Binder design against a bacterial HAD superfamily hydrolase

A tyrosine on a loop of the target, a bacterial HAD superfamily hydrolase, marks the site where this 71-residue, two-helix minibinder lies. The structures and binding effects described here all come from prediction, not measurement.

Target sequence: MVKAVIFDLDNTLYDENSYFLKVFEEFSRIYHIDFNLFKNIFDDRFILGSRDIFTDILKEIDFYSQEKQKQLFELYKSIDCNLKLYSEAYELINYLNNKNINIAIITNGVLEAQKNKVRVLDIERITNKIVYAREFGKEFEKPHEKPYIQTLKLLNVKKEDVLFIGDHPYTDIIGATKVGIKALRFMNGYASNIEFPHNYNINSLLEVKNFLGENK

Starting binder: VDEDEYEEFRLDQYVDEKQEKLFKALVKKAIEKMKKVKDPEKRKELYEEVIDEIYDVLRENTKKFIKEFKQ

In silico complex, binder last:
């Protein structure tokens, strides 16, 4: 019997693009520019191919300055908005609670921004076992073992008693696999296009229910 | 502030074009090998080998990124 489920946050429990669009919308309001300048060009190219999304997107719309980049980054860290999880995430979470299966989260990314995502998504109503991997240092983010080990400690469970759910093969799946945690790859978002030979792929979060029996 | 600019997204997971080609080649080779092997334990070993190879590259990318940021 699985005792706990560990989730990635971005593109696993909620659509990360929705958070970026809120940031761009507020920035557009502050600077009195057309939000469609961001909306029309923001796509996977900026997420996958950029070391600094805000600099790159501002340059693409010919609106770059260091001050403007800092403003986007400050909004990214602190935007006040209302966002929701995927509808199936709420359904799954209710199911897990009814089964007394613990829930934890491991999330990569800028510490202040990930904490703000947790706030605007109201994640603490779901669980207080949230591991911000970058808090250990940038080198210790997923796929490094440390956030997984820390999460097992927080849950007080063995690696054989948990499932990990994530979308990204190079962080989520590789990391969980290396520490011996059974991982389900949620085929969602841009990371679903990455060819990877993982055997446990799901197309709906509700399929997690099929894996809550004893790990073998 | 300047150090924070280089850490703002999933840049730790960023794979440049050269590294992406390496990963695609490793994955493709692993998939082809695994298709030829019927023994579940040998297939698991091949999977774990590609995991280790990609993991090592990702760790080197992270170290390189951190070093470049500090310079």
């Amino acid at each position: 019997m699985v005792k706990a489920v560990i989730f990635d946050l971005d593109n696993t429990l909620y659509d990360e693009n929705s958070y970026f669009l809120k940031v761009f919308e507020e920035f557009s309001r502050i600077y009195h520019i057309d939000f469609n300048l961001f909306k029309n060009i923001f796509d996977d190219r900026f997420i996958l191919g950029s070391r600094d999304i805000f600099t790159d997107i501002l340059k693409e719309i010919d609106f770059y300055s260091q001050e403007k980049q800092k403003q986007l980054f400050e909004l990214y860290k602190s935007i006040d908005c209302n966002l929701k999880l995927y509808s199936e995430a709420y359904e799954l979470i209710n199911y897990l609670n009814n089964k007394n299966i613990n829930i934890a989260i491991i999330t990569n990314g800028v510490l202040e921004a990930q904490k703000n995502k947790v706030r605007v998504l109201d994640i603490e109503r779901i669980t207080n076992k949230i591991v911000y991997a970058r808090e250990f240092g940038k080198e210790f983010e997923k796929p490094h073992e440390k956030p997984y080990i820390q999460t097992l400690k927080l849950l007080n469970v063995k690696k054989e008693d948990v499932l990990f759910i994530g979308d990204h093969p190079y962080t989520d799946i590789i990391g969980a696999t290396k520490v011996g945690i059974k991982a389900l790859r949620f085929m969602n978002g841009y990371a679903s296009n990455i060819e990877f030979p993982h055997n446990y792929n799901i197309n709906s979060l509700l399929e997690v229910k099929n894996f809550l029996g004893e790990n073998k | 502030v300047d150090e924070d600019e280089y850490e703002e997204f999933r840049l730790d997971q960023y794979v440049d074009e050269k590294q992406e080609k390496l990963f695609k080649a490793l994955v493709k080779k692993a998939i082809e090998k695994m298709k030829k092997v019927k023994d579940p334990e040998k297939r698991k070993e091949l999977y774990e080998e590609v995991i280790d190879e990609i993991y090592d590259v990702l760790r080197e990318n992270t170290k390189k990124f951190i070093k470049e940021f500090k310079q």

That tyrosine, Tyr170, lies near the target's Ile174 and its Glu195–Pro197 loop. Swaps are always in the binder, and the partners they touch are the target's. Each variant is compared with the working design, the best so far.

V27N replaces a first-helix valine resting against Glu195, Phe196 and Pro197. With this swap, the binder is predicted to bind more tightly, and it becomes the working design. The pose shifts, and Asn27 keeps those neighbors while hydrogen bonding to Tyr170 and the Glu195 backbone. A small amide probably suits this loop by meeting polar groups that valine cannot.

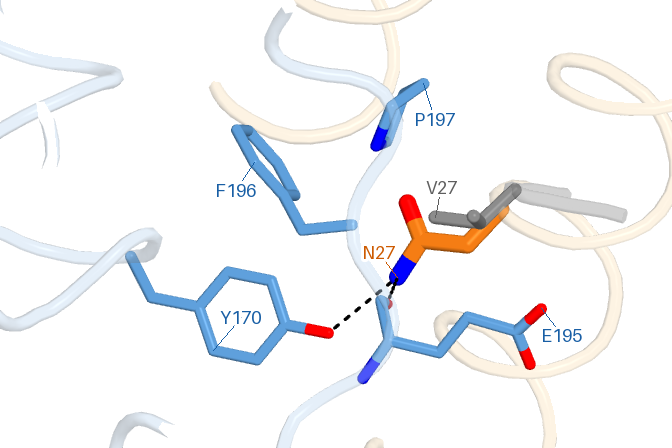
V27N beside the target's Tyr170, Glu195, Phe196 and Pro197, with the old side chain gray, the new one orange and target residues blue. Only one of the repeated predictions is pictured each time, with dashes for its possible hydrogen bonds; the text counts only contacts that most of the models share.

E8H and I31F alter a glutamate that pairs with Arg134 and touches Lys138, and an isoleucine against Glu195 and Pro197. The computed verdict: probably a worse binder. His8 keeps only Lys138 and Phe31 only Pro197, and either loss could be responsible.

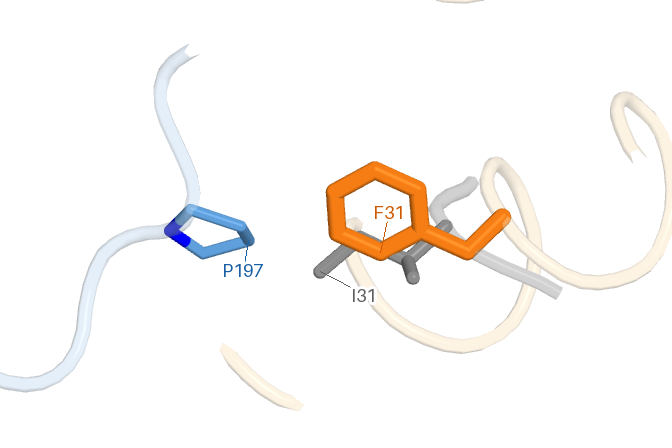
I31F near the target's Pro197, with the old binder overlaid on the new pose.

F9I and I54V shrink a phenylalanine lying against Phe54, Phe73, Tyr76 and Val110, and a second-helix isoleucine against Tyr170 and Ile174. Together they are predicted to be neutral for binding. In a shifted pose, Ile9 meets Phe20, Ile53, Phe54 and Tyr76, while Val54 keeps its partners. Both patches seem to accept smaller hydrophobic groups.

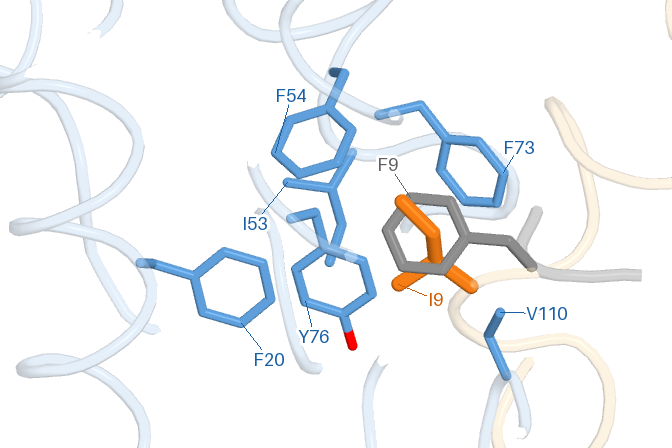
F9I among the target's Phe20, Ile53, Phe54, Phe73, Tyr76 and Val110.

N27V removes the amide bonded to Tyr170 and Glu195, while I51V trims an isoleucine touching Ile174, Thr177, Lys178 and Phe196. With both, the modelled binder holds about as tightly. Val27 lacks the hydrogen bonds, Val51 loses Phe196, and the pose moves. Asparagine's advantage thus seems to depend on context.

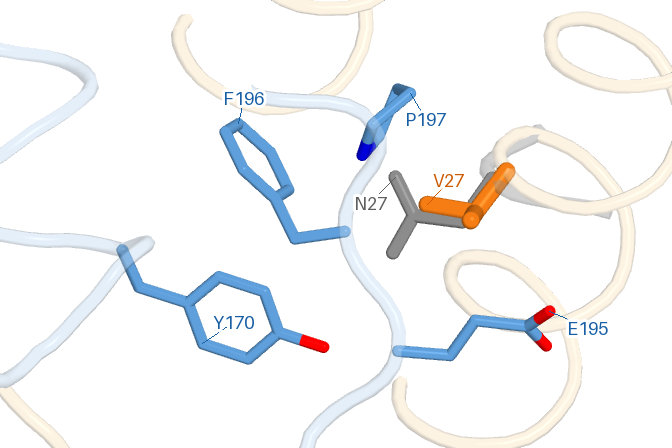
N27V beside the target's Tyr170, Glu195, Phe196 and Pro197.

N27K puts a long, charged chain in place of the same hydrogen-bonding asparagine. The prediction: a far worse binder. Lys27 touches Glu195 and Pro197 but forms no hydrogen bond or salt bridge. Since valine is tolerated, lysine's length or charge is the likelier problem.

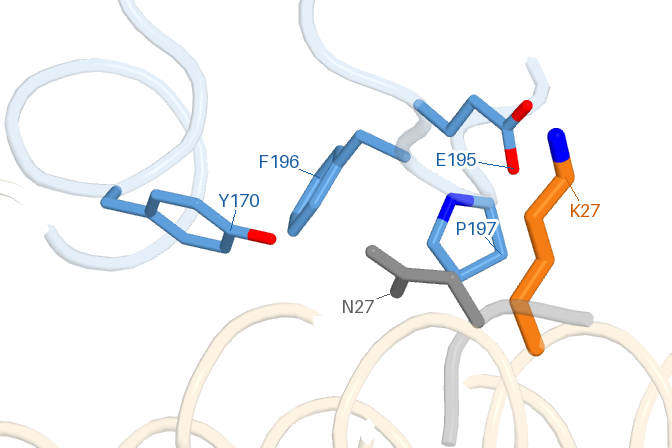
N27K beside the target's Tyr170, Glu195, Phe196 and Pro197.

E8D shortens the glutamate paired with Arg134, and D12S removes an aspartate paired with Arg134 and Lys138. Applied together, they are predicted to be highly detrimental. Asp8 pairs with Lys138 instead, and Ser12 has no lasting partner. Leaving Arg134 untouched by either position may explain the cost.

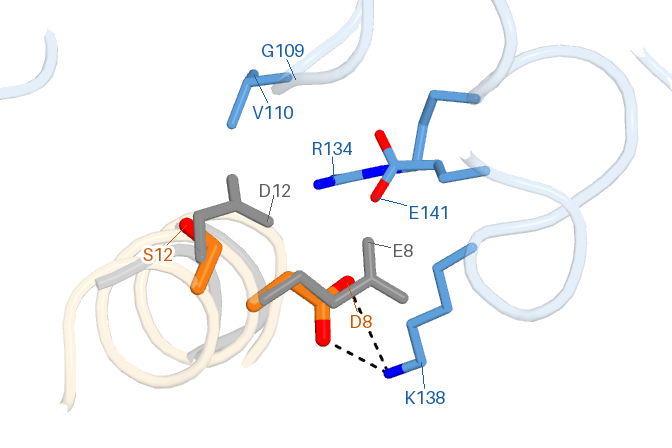
E8D and D12S near the target's Gly109, Val110, Arg134, Lys138 and Glu141.

E5K reverses a glutamate that pairs with Lys77, touches Phe73 and Val110, and lies near Glu112. I66N replaces an isoleucine grazing Lys138 and Glu139. With these, predicted binding weakens. The pose shifts, and neither new residue holds a contact. Lys5 may be repelled by the target's Lys77, though the swaps are not separated.

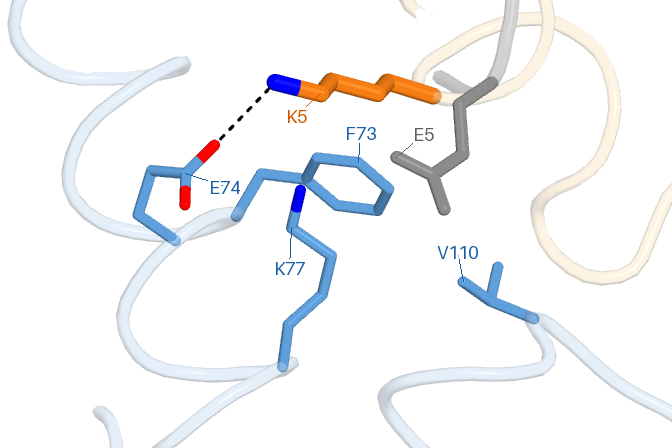
E5K near the target's Phe73, Glu74, Lys77 and Val110.

Y14W enlarges a ring resting on Arg51, and F23L replaces one resting on Tyr170. The computed verdict: probably a neutral change. Trp14 stays on Arg51, while Leu23 meets Pro169 and Ile194, perhaps trading one nonpolar contact for another. The binder's Asn27 loses its bond to Tyr170, suggesting that bond is dispensable.

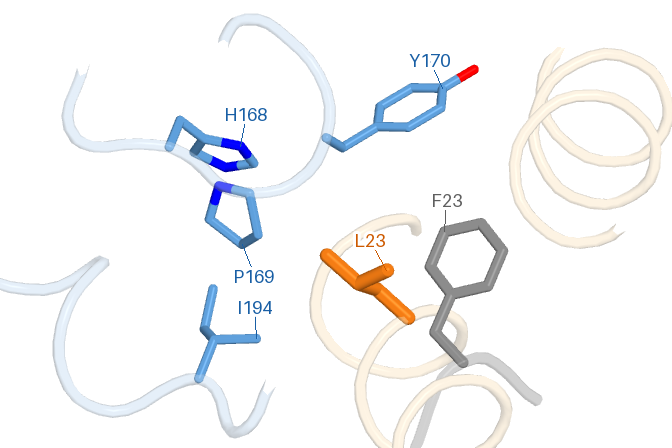
F23L near the target's His168, Pro169, Tyr170 and Ile194.

D12M removes the aspartate that pairs with Arg134 and Lys138 but sits close to the like-charged Glu141. It is predicted to be neutral for binding. Met12 lies against Gly109, Val110 and Arg134, and the binder's Glu8 also loses its salt bridge. Nonpolar packing, perhaps with less repulsion, can apparently replace charge pairing here.

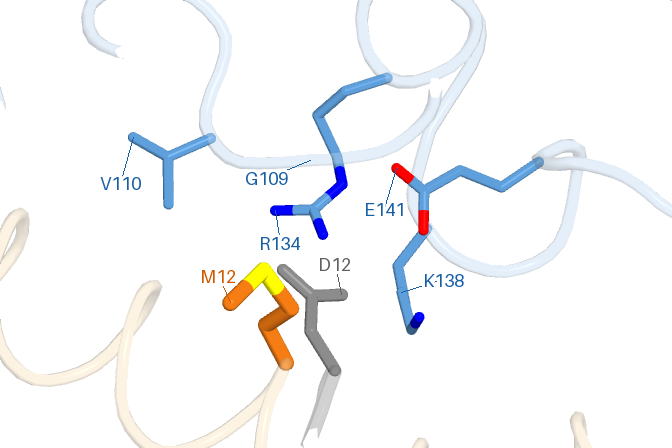
D12M among the target's Gly109, Val110, Arg134, Lys138 and Glu141.

Y6G strips away a tyrosine that hydrogen bonds to Asp52 and touches Gln69 and Phe73. With it, the model binds less tightly. Gly6 only brushes Phe73, and the pose shifts. Glycine offers almost no surface and may also loosen the helix.

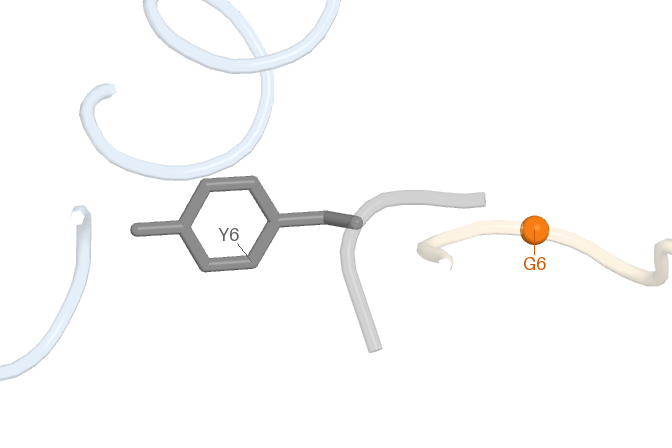
Y6G, with the old binder overlaid on the new pose and no target residue close enough to draw.

I66K changes the isoleucine at the fringe of Lys138 and Glu139. The prediction: probably a neutral change. Lys66 finds no steady partner, so this position seems to contribute little. That casts more suspicion on E5K in the earlier pair.

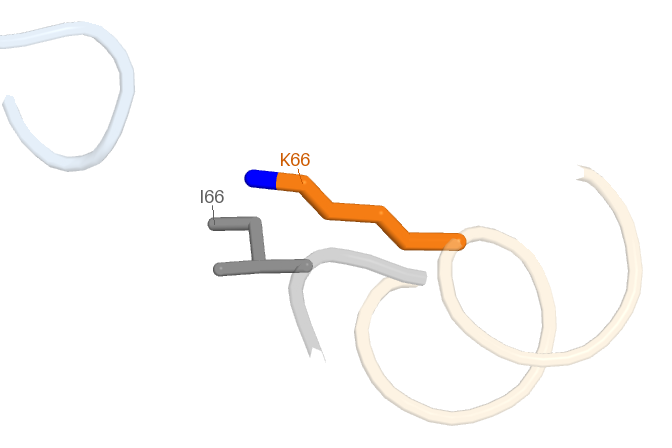
I66K, with the old binder overlaid on the new pose and no target residue close enough to draw.

V15D replaces a valine whose backbone bonds to Arg51, and L58Y a leucine against Tyr170. The pair is predicted to leave binding about the same. Asp15 forms a salt bridge with Lys138, and Tyr58 adds Pro143. These gains may be offset by the binder's Asn27 losing some of its packing.

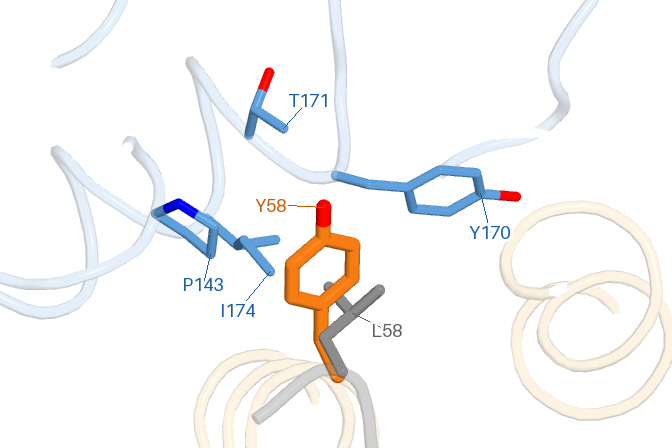
L58Y near the target's Pro143, Tyr170, Thr171 and Ile174.

F9Y adds a hydroxyl to the ring lying against Phe54, Phe73, Tyr76 and Val110, and R10K replaces an arginine touching Asp52. With both, modelled binding is about as tight. Tyr9 keeps Phe54 and Phe73 and bonds to the Ile53 backbone, while Lys10 holds no contact. Gains and losses may cancel.

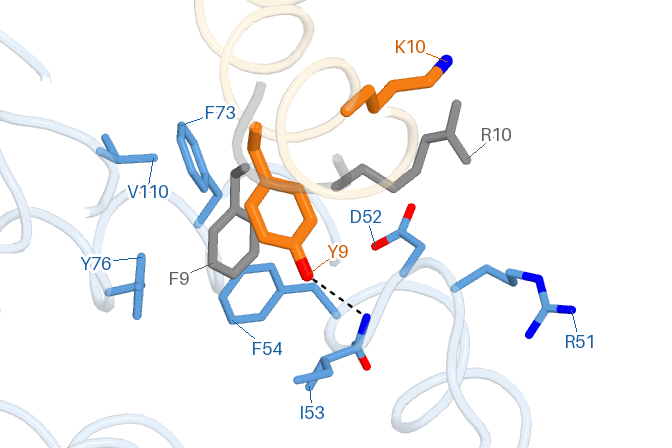
F9Y and R10K near the target's Arg51, Asp52, Ile53, Phe54, Phe73, Tyr76 and Val110.

R10Y puts a ring in place of that arginine beside Asp52. The computed verdict: probably a worse binder. Tyr10 touches both Arg51 and Asp52, so the contacts do not explain the decline. A flexible, positive side chain may simply suit this spot better.

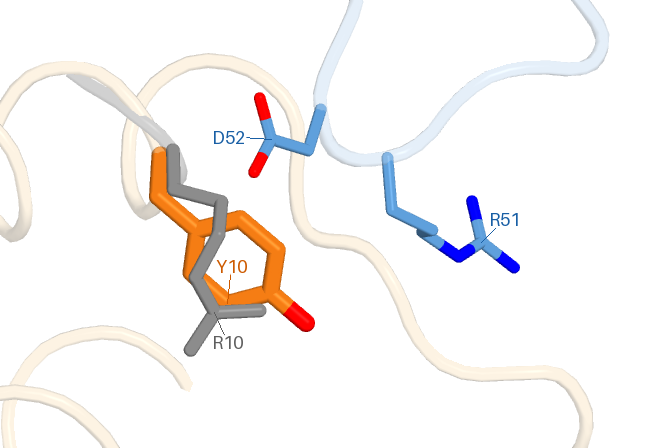
R10Y beside the target's Arg51 and Asp52.

Y6K replaces the tyrosine that meets Asp52, Gln69 and Phe73. It is predicted to be neutral for binding. Lys6 only skims Gln69 and Phe73, which suggests that glycine's penalty owes more to helix flexibility than to the missing ring.

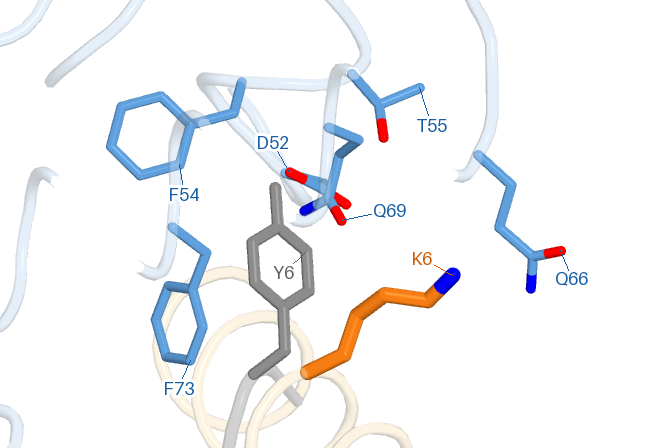
Y6K near the target's Asp52, Phe54, Thr55, Gln66, Gln69 and Phe73.

Y6Q exchanges the same tyrosine, with its bond to Asp52, for an amide. With it, predicted binding is again about as tight. Gln6 hydrogen bonds to Gln69 and rests on Phe73. Like lysine, it is helix-friendly, which may be enough here.

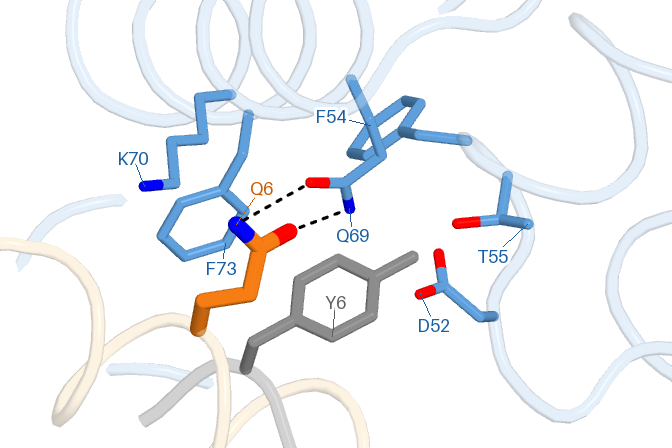
Y6Q near the target's Asp52, Phe54, Thr55, Gln69, Lys70 and Phe73.

E5A removes the glutamate paired with Lys77 and close to Glu112, while F9Y again alters the ring against Phe54, Phe73, Tyr76 and Val110. The prediction: probably a better binder, and both swaps enter the working design. Ala5 rests on Phe73, and Tyr9 keeps Phe54 and Phe73 while hydrogen bonding to Asp52. The binder's Asp2 takes over the pairing with Lys77, and its Tyr6 now bonds to Gln69. This rearrangement may explain the gain, but neither swap is tested alone.

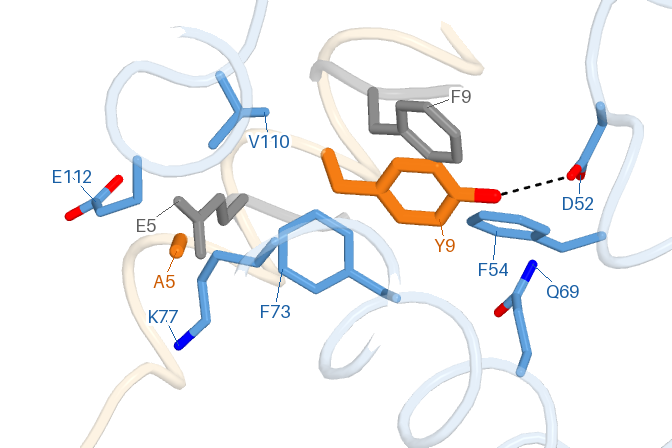
E5A and F9Y near the target's Asp52, Phe54, Gln69, Phe73, Lys77, Val110 and Glu112.

The best design overall carries E5A, F9Y and V27N. It is predicted to bind far better than the start, with a confidently modelled interface.

Final binder: VDEDAYEEYRLDQYVDEKQEKLFKALNKKAIEKMKKVKDPEKRKELYEEVIDEIYDVLRENTKKFIKEFKQ

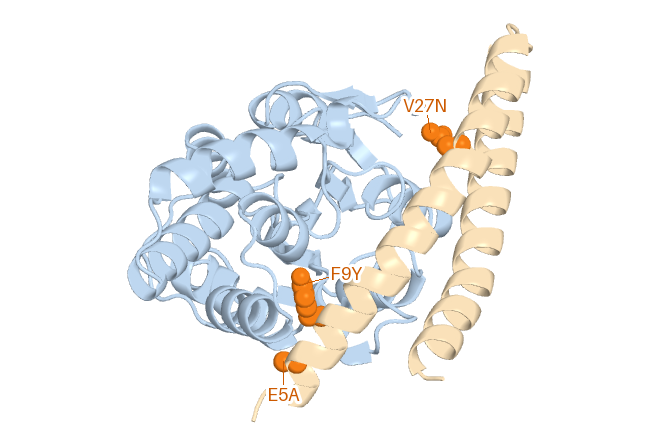
The final complex, with the target pale blue, the binder pale orange and side chains that differ from the start as orange spheres.

The predictions favor covering two largely nonpolar patches on this target. Around its Phe54 and Phe73, they favor a hydrophobic or aromatic residue at binder position 9, best as tyrosine reaching Asp52 together with alanine at 5. Position 6 accepts tyrosine, glutamine or lysine. Around the target's Tyr170, Ile174 and Phe196, the modelled interface rests on nonpolar side chains at binder positions 23, 51, 54 and 58, plus the tyrosines at 47 and 55, which no variant tests. A small amide at 27 is favored for reaching the Glu195 backbone.

Between the patches, the predictions favor keeping the target's Arg134 engaged, through acids at binder positions 8 and 12 or methionine packing from 12. They argue against lysine at 27, glycine at 6 and tyrosine at 10. They also disfavor the pairs E8D with D12S, E8H with I31F, and E5K with I66N, although the blame within each pair remains uncertain.